The target is phosphoglycerate mutase (2,3-diphosphoglycerate-dependent) from Eubacteriales.

Target sequence: MKLYILRHGETDWNKKRLLQGKSDVPLNKTGRALAKASAVGMKEIPFDLVISSPLERARETAHLVLGEREIPFILDERIEEIGFGEMEGKPWRKTEDFQGDENIYQFFNHPDLYQPPKGAESLTDLAKRCADFMQDICHRPELEEKTILIATHGAATRGLLNSLRDWKIEDFWGGRVAPNCGVAIVESHHGQAKLIAENITYY

Starting minibinder sequence: QKFKELSKDLDKDDIEIMKEIIEEYENGEFNAEDYQEMMQILIDAVMENEDFDFEELRRIHNMTEEELIKIVRELLE

The two are predicted to dock like this:
Amino acid sequence: MKLYILRHGETDWNKKRLLQGKSDVPLNKTGRALAKASAVGMKEIPFDLVISSPLERARETAHLVLGEREIPFILDERIEEIGFGEMEGKPWRKTEDFQGDENIYQFFNHPDLYQPPKGAESLTDLAKRCADFMQDICHRPELEEKTILIATHGAATRGLLNSLRDWKIEDFWGGRVAPNCGVAIVESHHGQAKLIAENITYY
Amino acid sequence: QKFKELSKDLDKDDIEIMKEIIEEYENGEFNAEDYQEMMQILIDAVMENEDFDFEELRRIHNMTEEELIKIVRELLE
């Protein structure tokens, strides 16, 4: 089994530094252009199946990457982005015009200190549903020889990759956030999954 | 030098954020999102340029933190 884990293309909320979470924000012009360019770079990858977050930005990125290829396309809520609850649509970075939210600052800087806002998900809840997804997919015998495109989000990508390693909450990010249209490659053989590469762009 | 021309496509918010990230880097506070955000600002600027080139995007993506910080400092001069 070969998994290509794709973070959705850019949205206007990425550009404006606004928390997206489960808000159904569409791709912007740059996001669509680079997803189409990624389709060219990924044209030789023999995708058998797409599993996508139900959120529009992930679905549209996957469709643009596939181009005109007719691939079975299924939705899975376990690979949605982490929810930010009442903070969705709010800025996360400090500027002259905005002092930022100290708790949201912890999300990126000190994930061990992060407390989810009202209605949000914890990093532990995200990690649990991402790990459940990876266990399920990697143990399906009918998928063992398949090449699968997985369309998802920034924090969800880290949740999926962390399921392959021993990790502590303070090291949730493992270094960097995946780029928009960024790809991680995972190989799985008889339920044993291994990270091959991450933070690749095909555009 | 080619990146210096991209300063024309940076808006006020991009410049402000780049300055804050440089300060964070110099203070040892550079986080997991800062690298990606500087790259995305450069990528957006390249995408607005009439002579846009995919090789420039690949070069930006493959920069080390030090290379990226150096380019950003030069853009802010």
């Amino acid at each position: 089994m070969k998994l290509y884990i794709l973070r959705h293309g850019e949205t206007d909320w990425n550009k404006k530094r606004l928390l997206q979470g489960k808000s159904d924000v569409p791709l912007n012009k740059t996001g669509r252009a680079l997803a189409k360019a990624s389709a060219v770079g990924m044209k030789e990858i023999p995708f058998d199946l797409v599993i996508s977050s139900p959120l529009e930005r992930a679905r549209e990125t996957a469709h643009l990457v596939l181009g005109e290829r007719e691939i079975p396309f299924i939705l899975d809520e376990r690979i949605e982005e982490i929810g930010f609850g009442e903070m969705e649509g709010k800025p996360w970075r400090k500027t002259e015009d905005f002092q930022g939210d100290e708790n949201i600052y912890q999300f990126f800087n000190h994930p061990d200190l992060y407390q989810p806002p009202k209605g949000a998900e914890s990093l532990t809840d995200l990690a649990k549903r991402c790990a459940d997804f990876m266990q399920d997919i990697c143990h399906r015998p009918e998928l063992e020889e398949k090449t699968i495109l997985i369309a998802t989000h920034g924090a969800a990508t880290r949740g999926l990759l962390n399921s392959l390693r021993d990790w502590k909450i303070e090291d949730f990010w493992g270094g960097r956030v995946a780029p928009n249209c960024g790809v991680a490659i995972v190989e799985s053989h008889h339920g044993q999954a291994k990270l091959i590469a991450e933070n690749i762009t095909y555009y | 030098q080619k990146f210096k021309e991209l300063s024309k496509d940076l808006d006020k918010d991009d410049i402000e954020i780049m300055k804050e990230i440089i300060e964070e880097y110099e203070n040892g506070e550079f986080n997991a999102e800062d690298y990606q955000e500087m790259m995305q600002i450069l990528i957006d600027a390249v995408m607005e340029n009439e002579d846009f080139d995919f090789e420039e995007l690949r070069r930006i993506h493959n920069m080390t933190e030090e290379e990226l910080i150096k380019i950003v400092r030069e853009l802010l001069e």

All structures and binding outcomes described here are computed predictions, not measurements.

## Trial 1: A32P

A32P is expected to reduce affinity relative to the starting design, which remains the running best. Ala32, in the binder loop before helix 3, rests against target Trp173 and forms a backbone-to-backbone hydrogen bond with target Val177. Proline keeps both and also reaches target Phe108 and Arg176, while binder His61 loses touch with target Pro179. The rigid ring may strain the loop, but the contacts give no clear explanation.

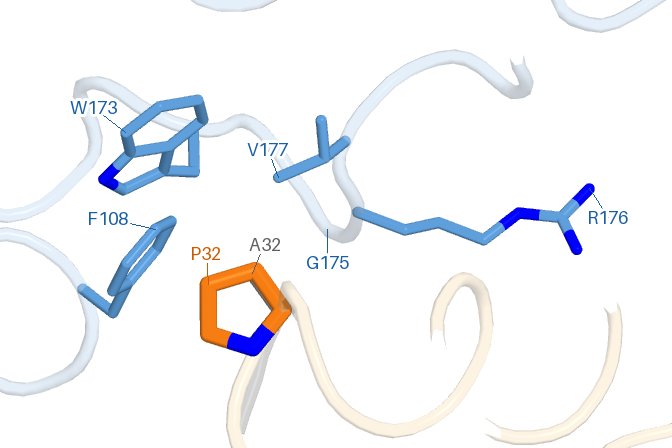
A32P, with the old side chain in gray, the new one in orange, and target residues including Phe108, Trp173 and Val177 in blue. Here and below, any dashes link polar atoms that lie close in one sampled model; only those that persist from model to model count as bonds in the text.

## Trial 2: M47Y + F54V

The calculation disfavors M47Y + F54V. In binder helix 3, Met47 lies against target Leu34, whereas tyrosine meets target Ala33 instead. In helix 4, Phe54 covers target Ala37 and Tyr203, but the smaller valine makes no lasting contact. Lost hydrophobic packing is a plausible cause, though neither mutation can be singled out.

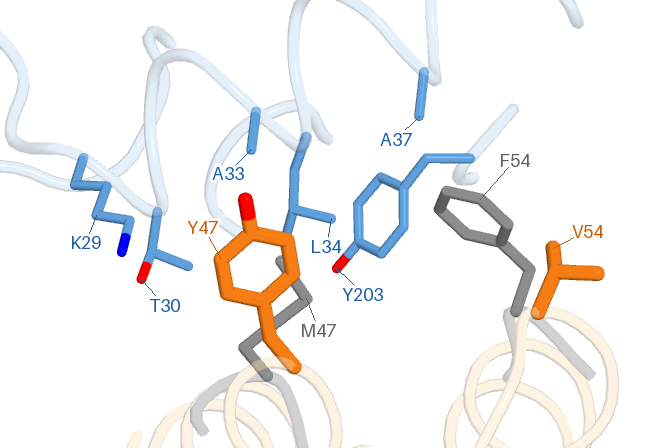
M47Y + F54V near target Ala33, Leu34, Ala37 and Tyr203.

## Trial 3: E16D + Y35D

E16D + Y35D is expected to give a weaker binder. Glu16, in binder helix 2, touches target Thr95 and Glu96 and hydrogen bonds to the Glu96 backbone. The shorter aspartate loses Thr95 and that bond, and sits near the like charges of target Glu96 and Asp97.

In helix 3, replacing Tyr35 with aspartate turns a hydrogen bond to target Arg176 into a salt bridge. However, binder Ala32 loses its hold on target Trp173 and Val177, so the new charge pair may come at the expense of the neighboring loop.

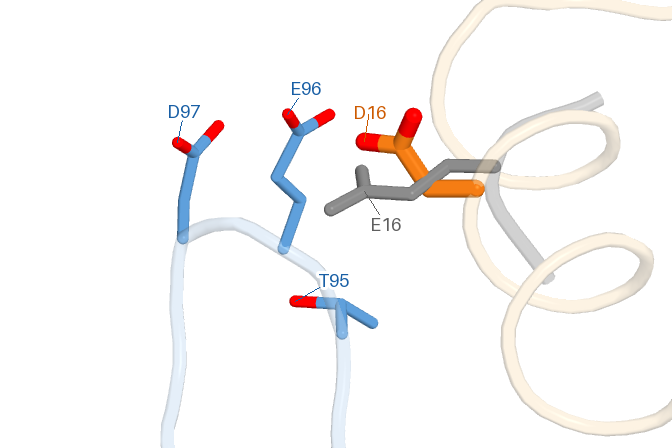
E16D beside target Thr95, Glu96 and Asp97.

## Trial 4: E16D

Alone, E16D is expected to leave affinity about unchanged, and it is not kept. Binder residue 16 gives up its packing and hydrogen bond with the target and remains near target Glu96 and Asp97. Those interactions appear dispensable, which points to Y35D, alone or in combination, as the source of the previous penalty.

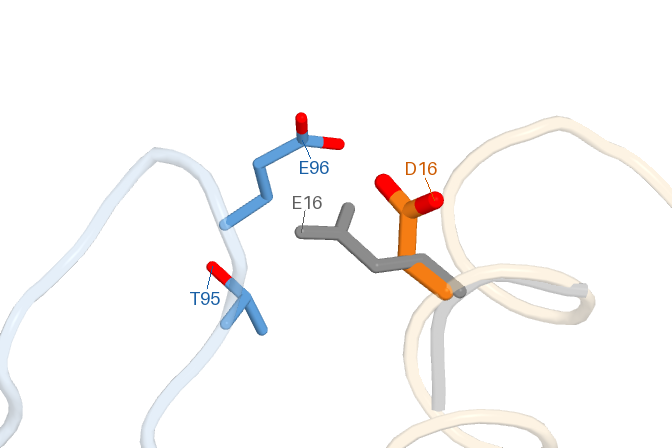
E16D next to target Thr95 and Glu96.

## Trial 5: I17Q

The calculation has no real preference between I17Q and the running best, so isoleucine stays. Ile17, in binder helix 2, leans on target Arg17 and Arg93. Glutamine does the same and adds a hydrogen bond to Arg93, while binder Ile21 loses contact with that arginine. The polar gain may simply offset the lost packing.

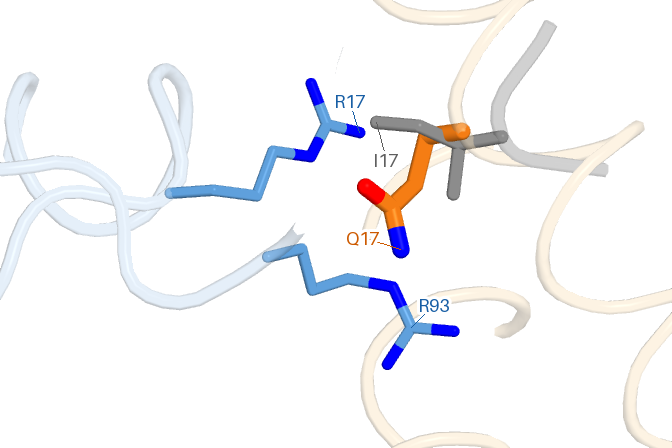
I17Q with target Arg17 and Arg93.

## Trial 6: Q36I

Q36I is expected to hurt binding severely. Gln36, in binder helix 3, sits against target Pro179. With isoleucine, the binder cannot be placed reliably on the target, so there are no new contacts to interpret. A nonpolar side chain that branches next to the backbone may be unable to fit where the flexible glutamine does.

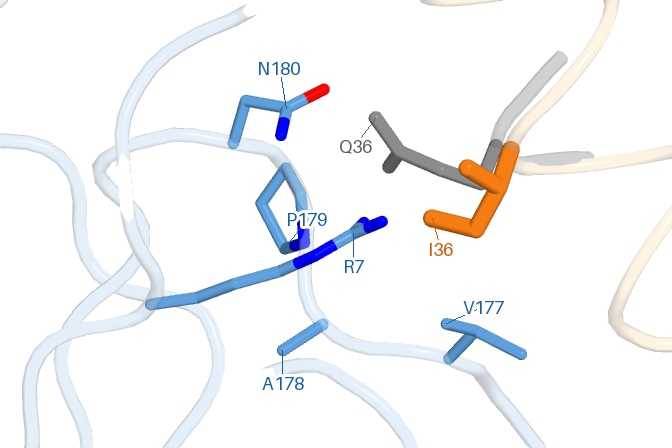
Q36I near target Arg7, Val177, Pro179 and Asn180.

## Trial 7: E33N

E33N is expected to enhance affinity, and this design becomes the running best. At the start of binder helix 3, asparagine touches the same target residues as glutamate: Trp92, Phe108 and Val177. Elsewhere, binder Glu37 gains contact with Trp92, and binder Arg58 loses its hydrogen bond to the backbone of target Tyr203. Since the partners of residue 33 are unchanged, the likely benefit is that a small, neutral amide costs less to strip of water against this hydrophobic patch than a charged carboxylate.

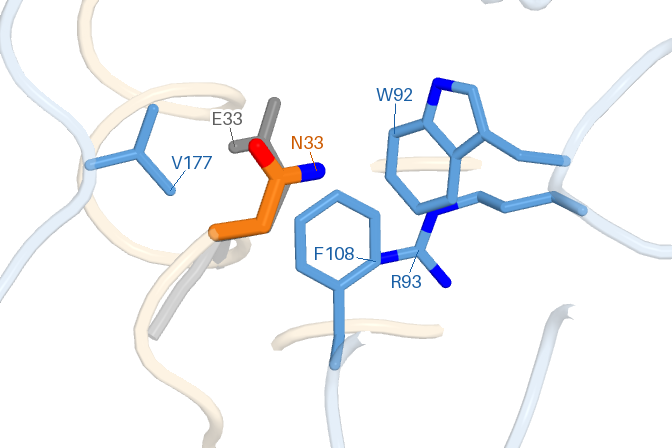
E33N among target Trp92, Phe108 and Val177.

## Trial 8: R58A + H61N

The calculation favors R58A + H61N, and both mutations join E33N in the running best. Both lie in binder helix 4. Arg58 has no persistent target contact by this stage, and alanine makes none. His61 touches target Thr201 and Tyr203 and hydrogen bonds to the tyrosine, while asparagine hydrogen bonds to both and stays against Thr201. The added bond could account for the gain, but the removal of arginine may also contribute.

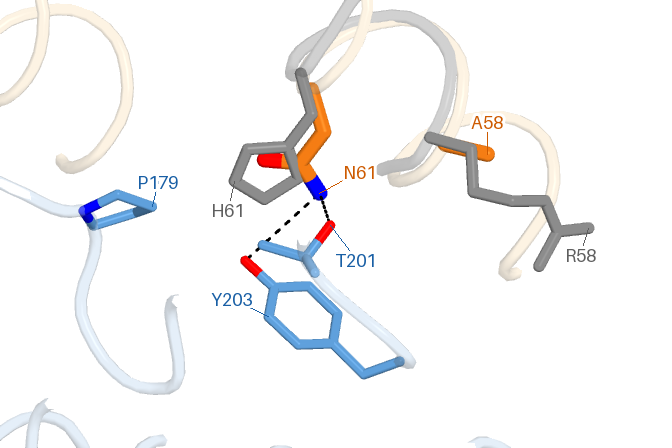
R58A + H61N near target Pro179, Thr201 and Tyr203.

## Trial 9: N31A + D44N

N31A + D44N is expected to hurt binding relative to the updated running best. Binder loop residue Asn31 touches target Phe108 and Asn109 and hydrogen bonds to the latter. Alanine keeps only the packing with Asn109.

Asp44, in binder helix 3, forms a salt bridge with target Lys15 but lies near the like charge of target Glu10. Asparagine removes both the attraction and the repulsion, and hydrogen bonds to target Glu10 and Thr30. Binder Glu24 also loses its salt bridge to target Arg93. Either mutation could be responsible for the decline.

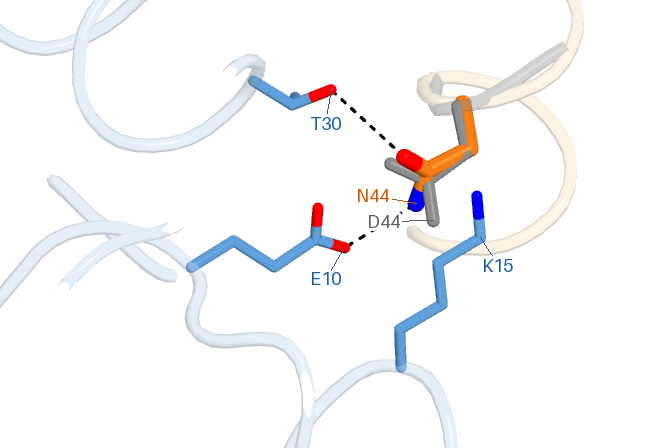
D44N with target Glu10, Lys15 and Thr30.

## Trial 10: Q36W

Q36W is expected to make a much weaker binder. Tryptophan keeps the contact of binder Gln36 with target Pro179 and adds target Val177, so the contacts alone do not explain the result. Taken with Q36I, it suggests that this site suits a slender, polar side chain better than a branched or bulky hydrophobic one.

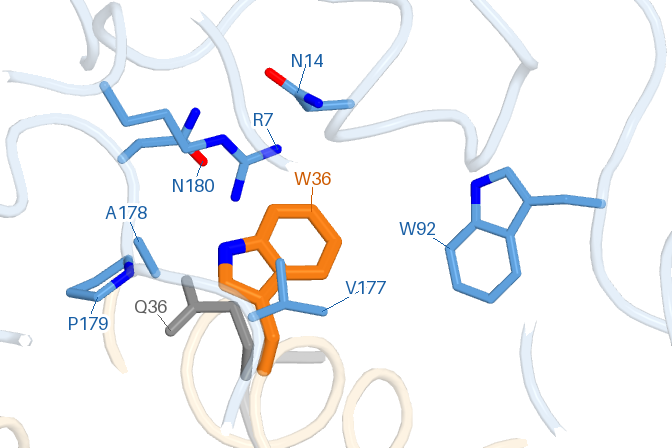
Q36W surrounded by target residues including Arg7, Val177, Pro179 and Asn180.

## Trial 11: Q36W + D44N

The calculation strongly disfavors Q36W + D44N. Binder Trp36 touches only target Pro179, as glutamine does. Binder Asn44 again exchanges the salt bridge to target Lys15 for hydrogen bonds to target Glu10 and Thr30. Q36W carries a large penalty by itself, and D44N does not rescue it.

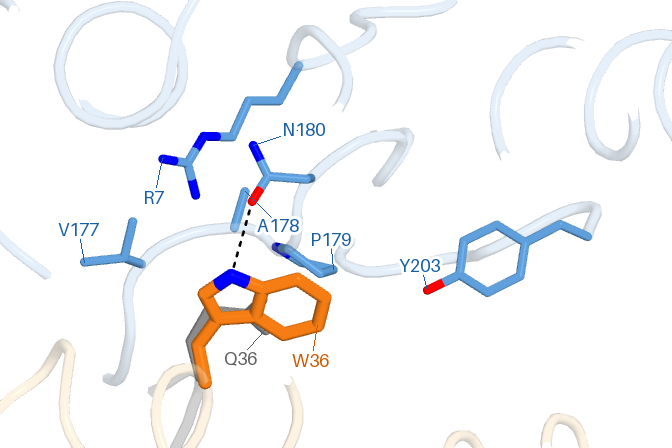
Q36W near target Val177, Pro179 and Asn180.

## Trial 12: A32P + F54V

A32P + F54V is expected to reduce affinity. Proline preserves the contacts that binder Ala32 now makes with target Trp173, Arg176 and Val177, but neighboring Asn31 slips away from target Phe108. Valine at binder position 54 loses the phenylalanine's contact with target Ala37. Because A32P is disfavored alone in trial 1, the separate cost of F54V remains uncertain.

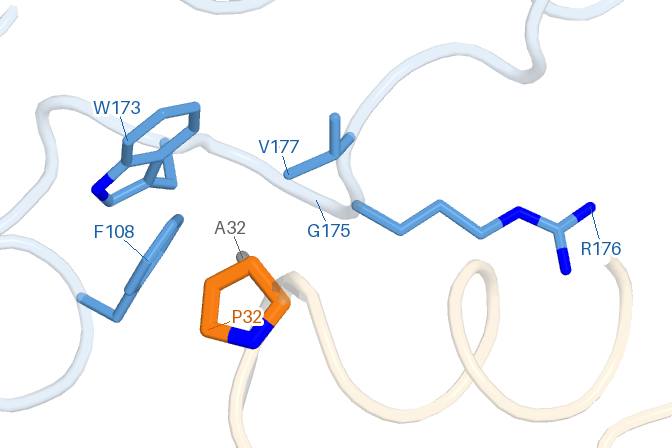
A32P beside target Phe108, Trp173, Arg176 and Val177.

## Trial 13: A32P + D44N

With A32P + D44N, the design is expected to be a weaker binder. Binder Pro32 retains the alanine's contacts, and Asn44 once more bonds to target Glu10 and Thr30 instead of pairing with Lys15. Every design with Pro32 has been disfavored despite keeping the backbone hydrogen bond to target Val177, consistent with a conformational cost. Asn44 has appeared only alongside other mutations, so its own effect is unresolved.

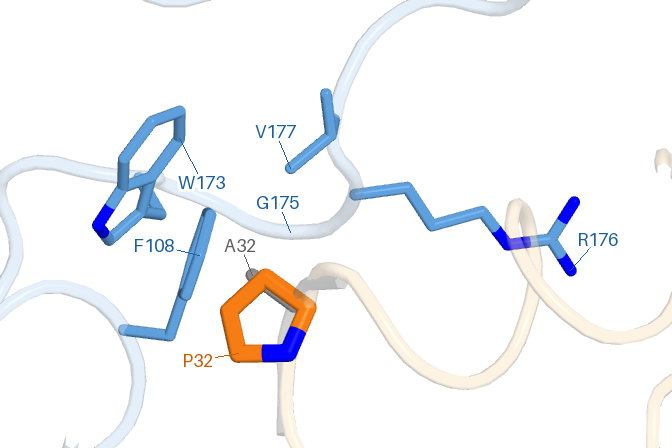
A32P with target Trp173, Gly175, Arg176 and Val177.

## Trial 14: E20Q + N61I

E20Q + N61I is expected to neither help nor hurt appreciably, and it is not carried forward. In binder helix 2, Glu20 forms a salt bridge with target Arg93, whereas glutamine hydrogen bonds to the backbone of target Lys94. Isoleucine at binder position 61 replaces the asparagine's hydrogen bonds to target Thr201 and Tyr203 with packing against the tyrosine. Unless the mutations offset each other, both positions accept more than one chemistry, and the bonds made by Asn61 are not essential.

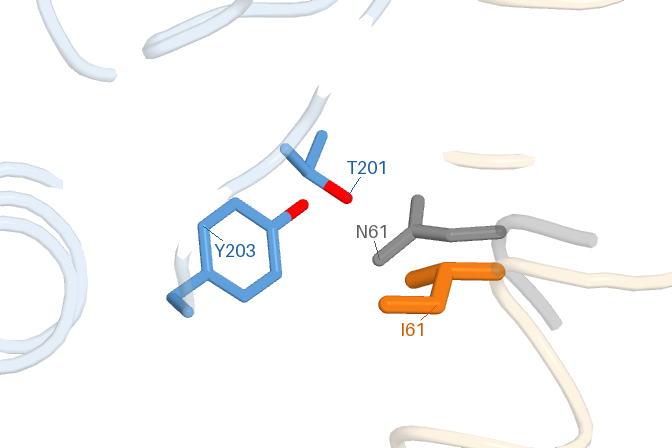
N61I next to target Thr201 and Tyr203.

## Trial 15: D34E + Y35Q

D34E + Y35Q is disfavored by the calculation. These helix 3 residues keep their partners: Glu34 forms the salt bridge to target Arg93, and Gln35 lies along target Arg176. The preceding binder loop loosens, however, with Asn31 leaving target Phe108 and Ala32 leaving target Trp173. The Trp173 contact also disappears in trial 3, hinting that the ring of Tyr35 helps seat the loop, although tyrosine is never replaced on its own.

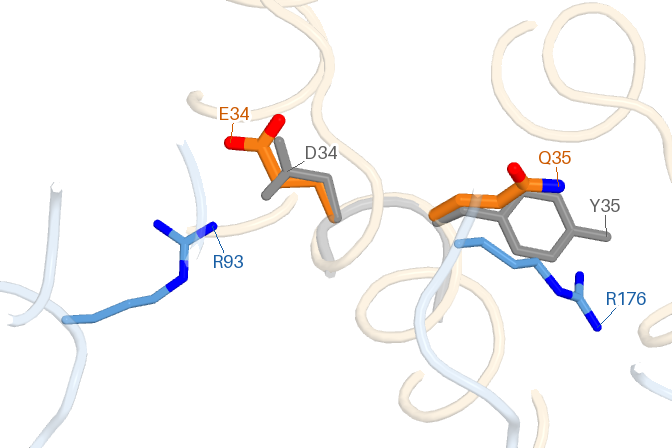
D34E + Y35Q with target Arg93 and Arg176.

## Trial 16: D14I + N31L

D14I + N31L is expected to hurt binding. Asp14, in binder helix 2, forms a salt bridge with target Arg17, which isoleucine merely grazes. Leucine at binder position 31 keeps contact with target Phe108 and Asn109 and reaches target Tyr105, but its side chain cannot hydrogen bond to Asn109. The added hydrophobic contact apparently fails to repay the polar losses, whose individual costs cannot be separated.

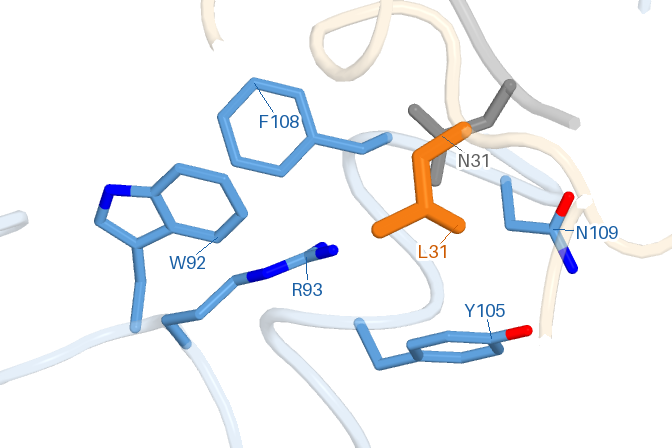
N31L near target Tyr105, Phe108 and Asn109.

## Trial 17: M47E

M47E is expected to reduce affinity sharply. Binder Met47 rests against target Leu34. Glutamate abandons it, forming a salt bridge with target Lys15 and a hydrogen bond with target Thr30 while approaching the negative charge of target Glu10. Farther away, binder Ala32 loses its backbone bond to target Val177, and binder Gln36 leaves target Pro179. Trading a hydrophobic contact for another acid near Glu10 may shift helix 3 enough to outweigh the new polar bonds.

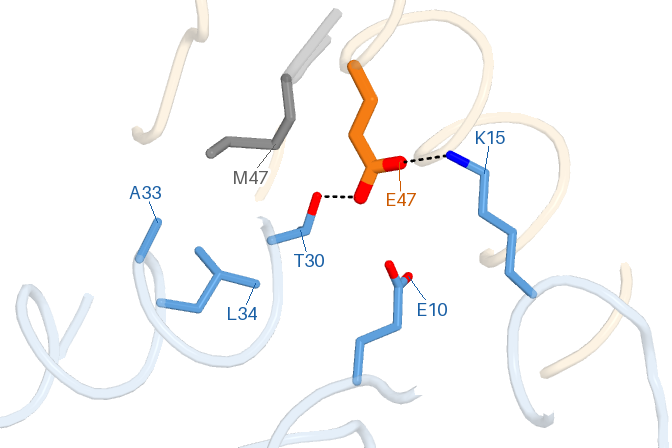
M47E among target Glu10, Lys15, Thr30 and Leu34.

## The final design

The best design overall carries E33N + R58A + H61N. It is expected to be a stronger binder than the starting design, and its interface is predicted with confidence.

Final sequence: QKFKELSKDLDKDDIEIMKEIIEEYENGEFNANDYQEMMQILIDAVMENEDFDFEELARINNMTEEELIKIVRELLE

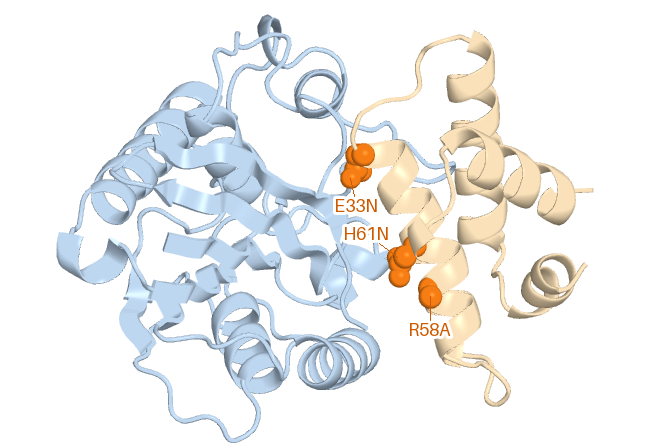
The final complex, with the target in pale blue, the binder in pale orange and the side chains that differ from the start as orange spheres.

## What this target wants from a binder

The predictions favor keeping the core formed by binder helix 3 and the loop before it. The firmest evidence supports alanine over proline at position 32, neutral asparagine over glutamate at 33, glutamine over isoleucine or tryptophan at 36, and methionine over glutamate at 47. These residues meet a largely hydrophobic set of target residues: Phe108, Trp173, Val177, Pro179 and Leu34. Paired mutations give more tentative support for binder Asn31 bonding to target Asn109, Tyr35 lying along target Arg176, and Phe54 covering target Ala37.

Around this core, the favored design meets positive charges with acids. Binder Asp14, Glu20, Glu24, Asp34 and Glu37 pair with target Arg17 or Arg93, and binder Asp44 pairs with target Lys15, although none of these bridges is tested alone. Binder positions 16 and 17 tolerate the substitutions tried, as 20 and 61 do together, and Ala58 with Asn61 is favored over the original pair.

The predictions argue against a rigid proline in the loop, branched or bulky hydrophobic residues at position 36, and negative charge at 33 or 47. A new salt bridge or hydrogen bond is not enough to make a design favored, particularly when the loop loses its hold on target Trp173 or Val177.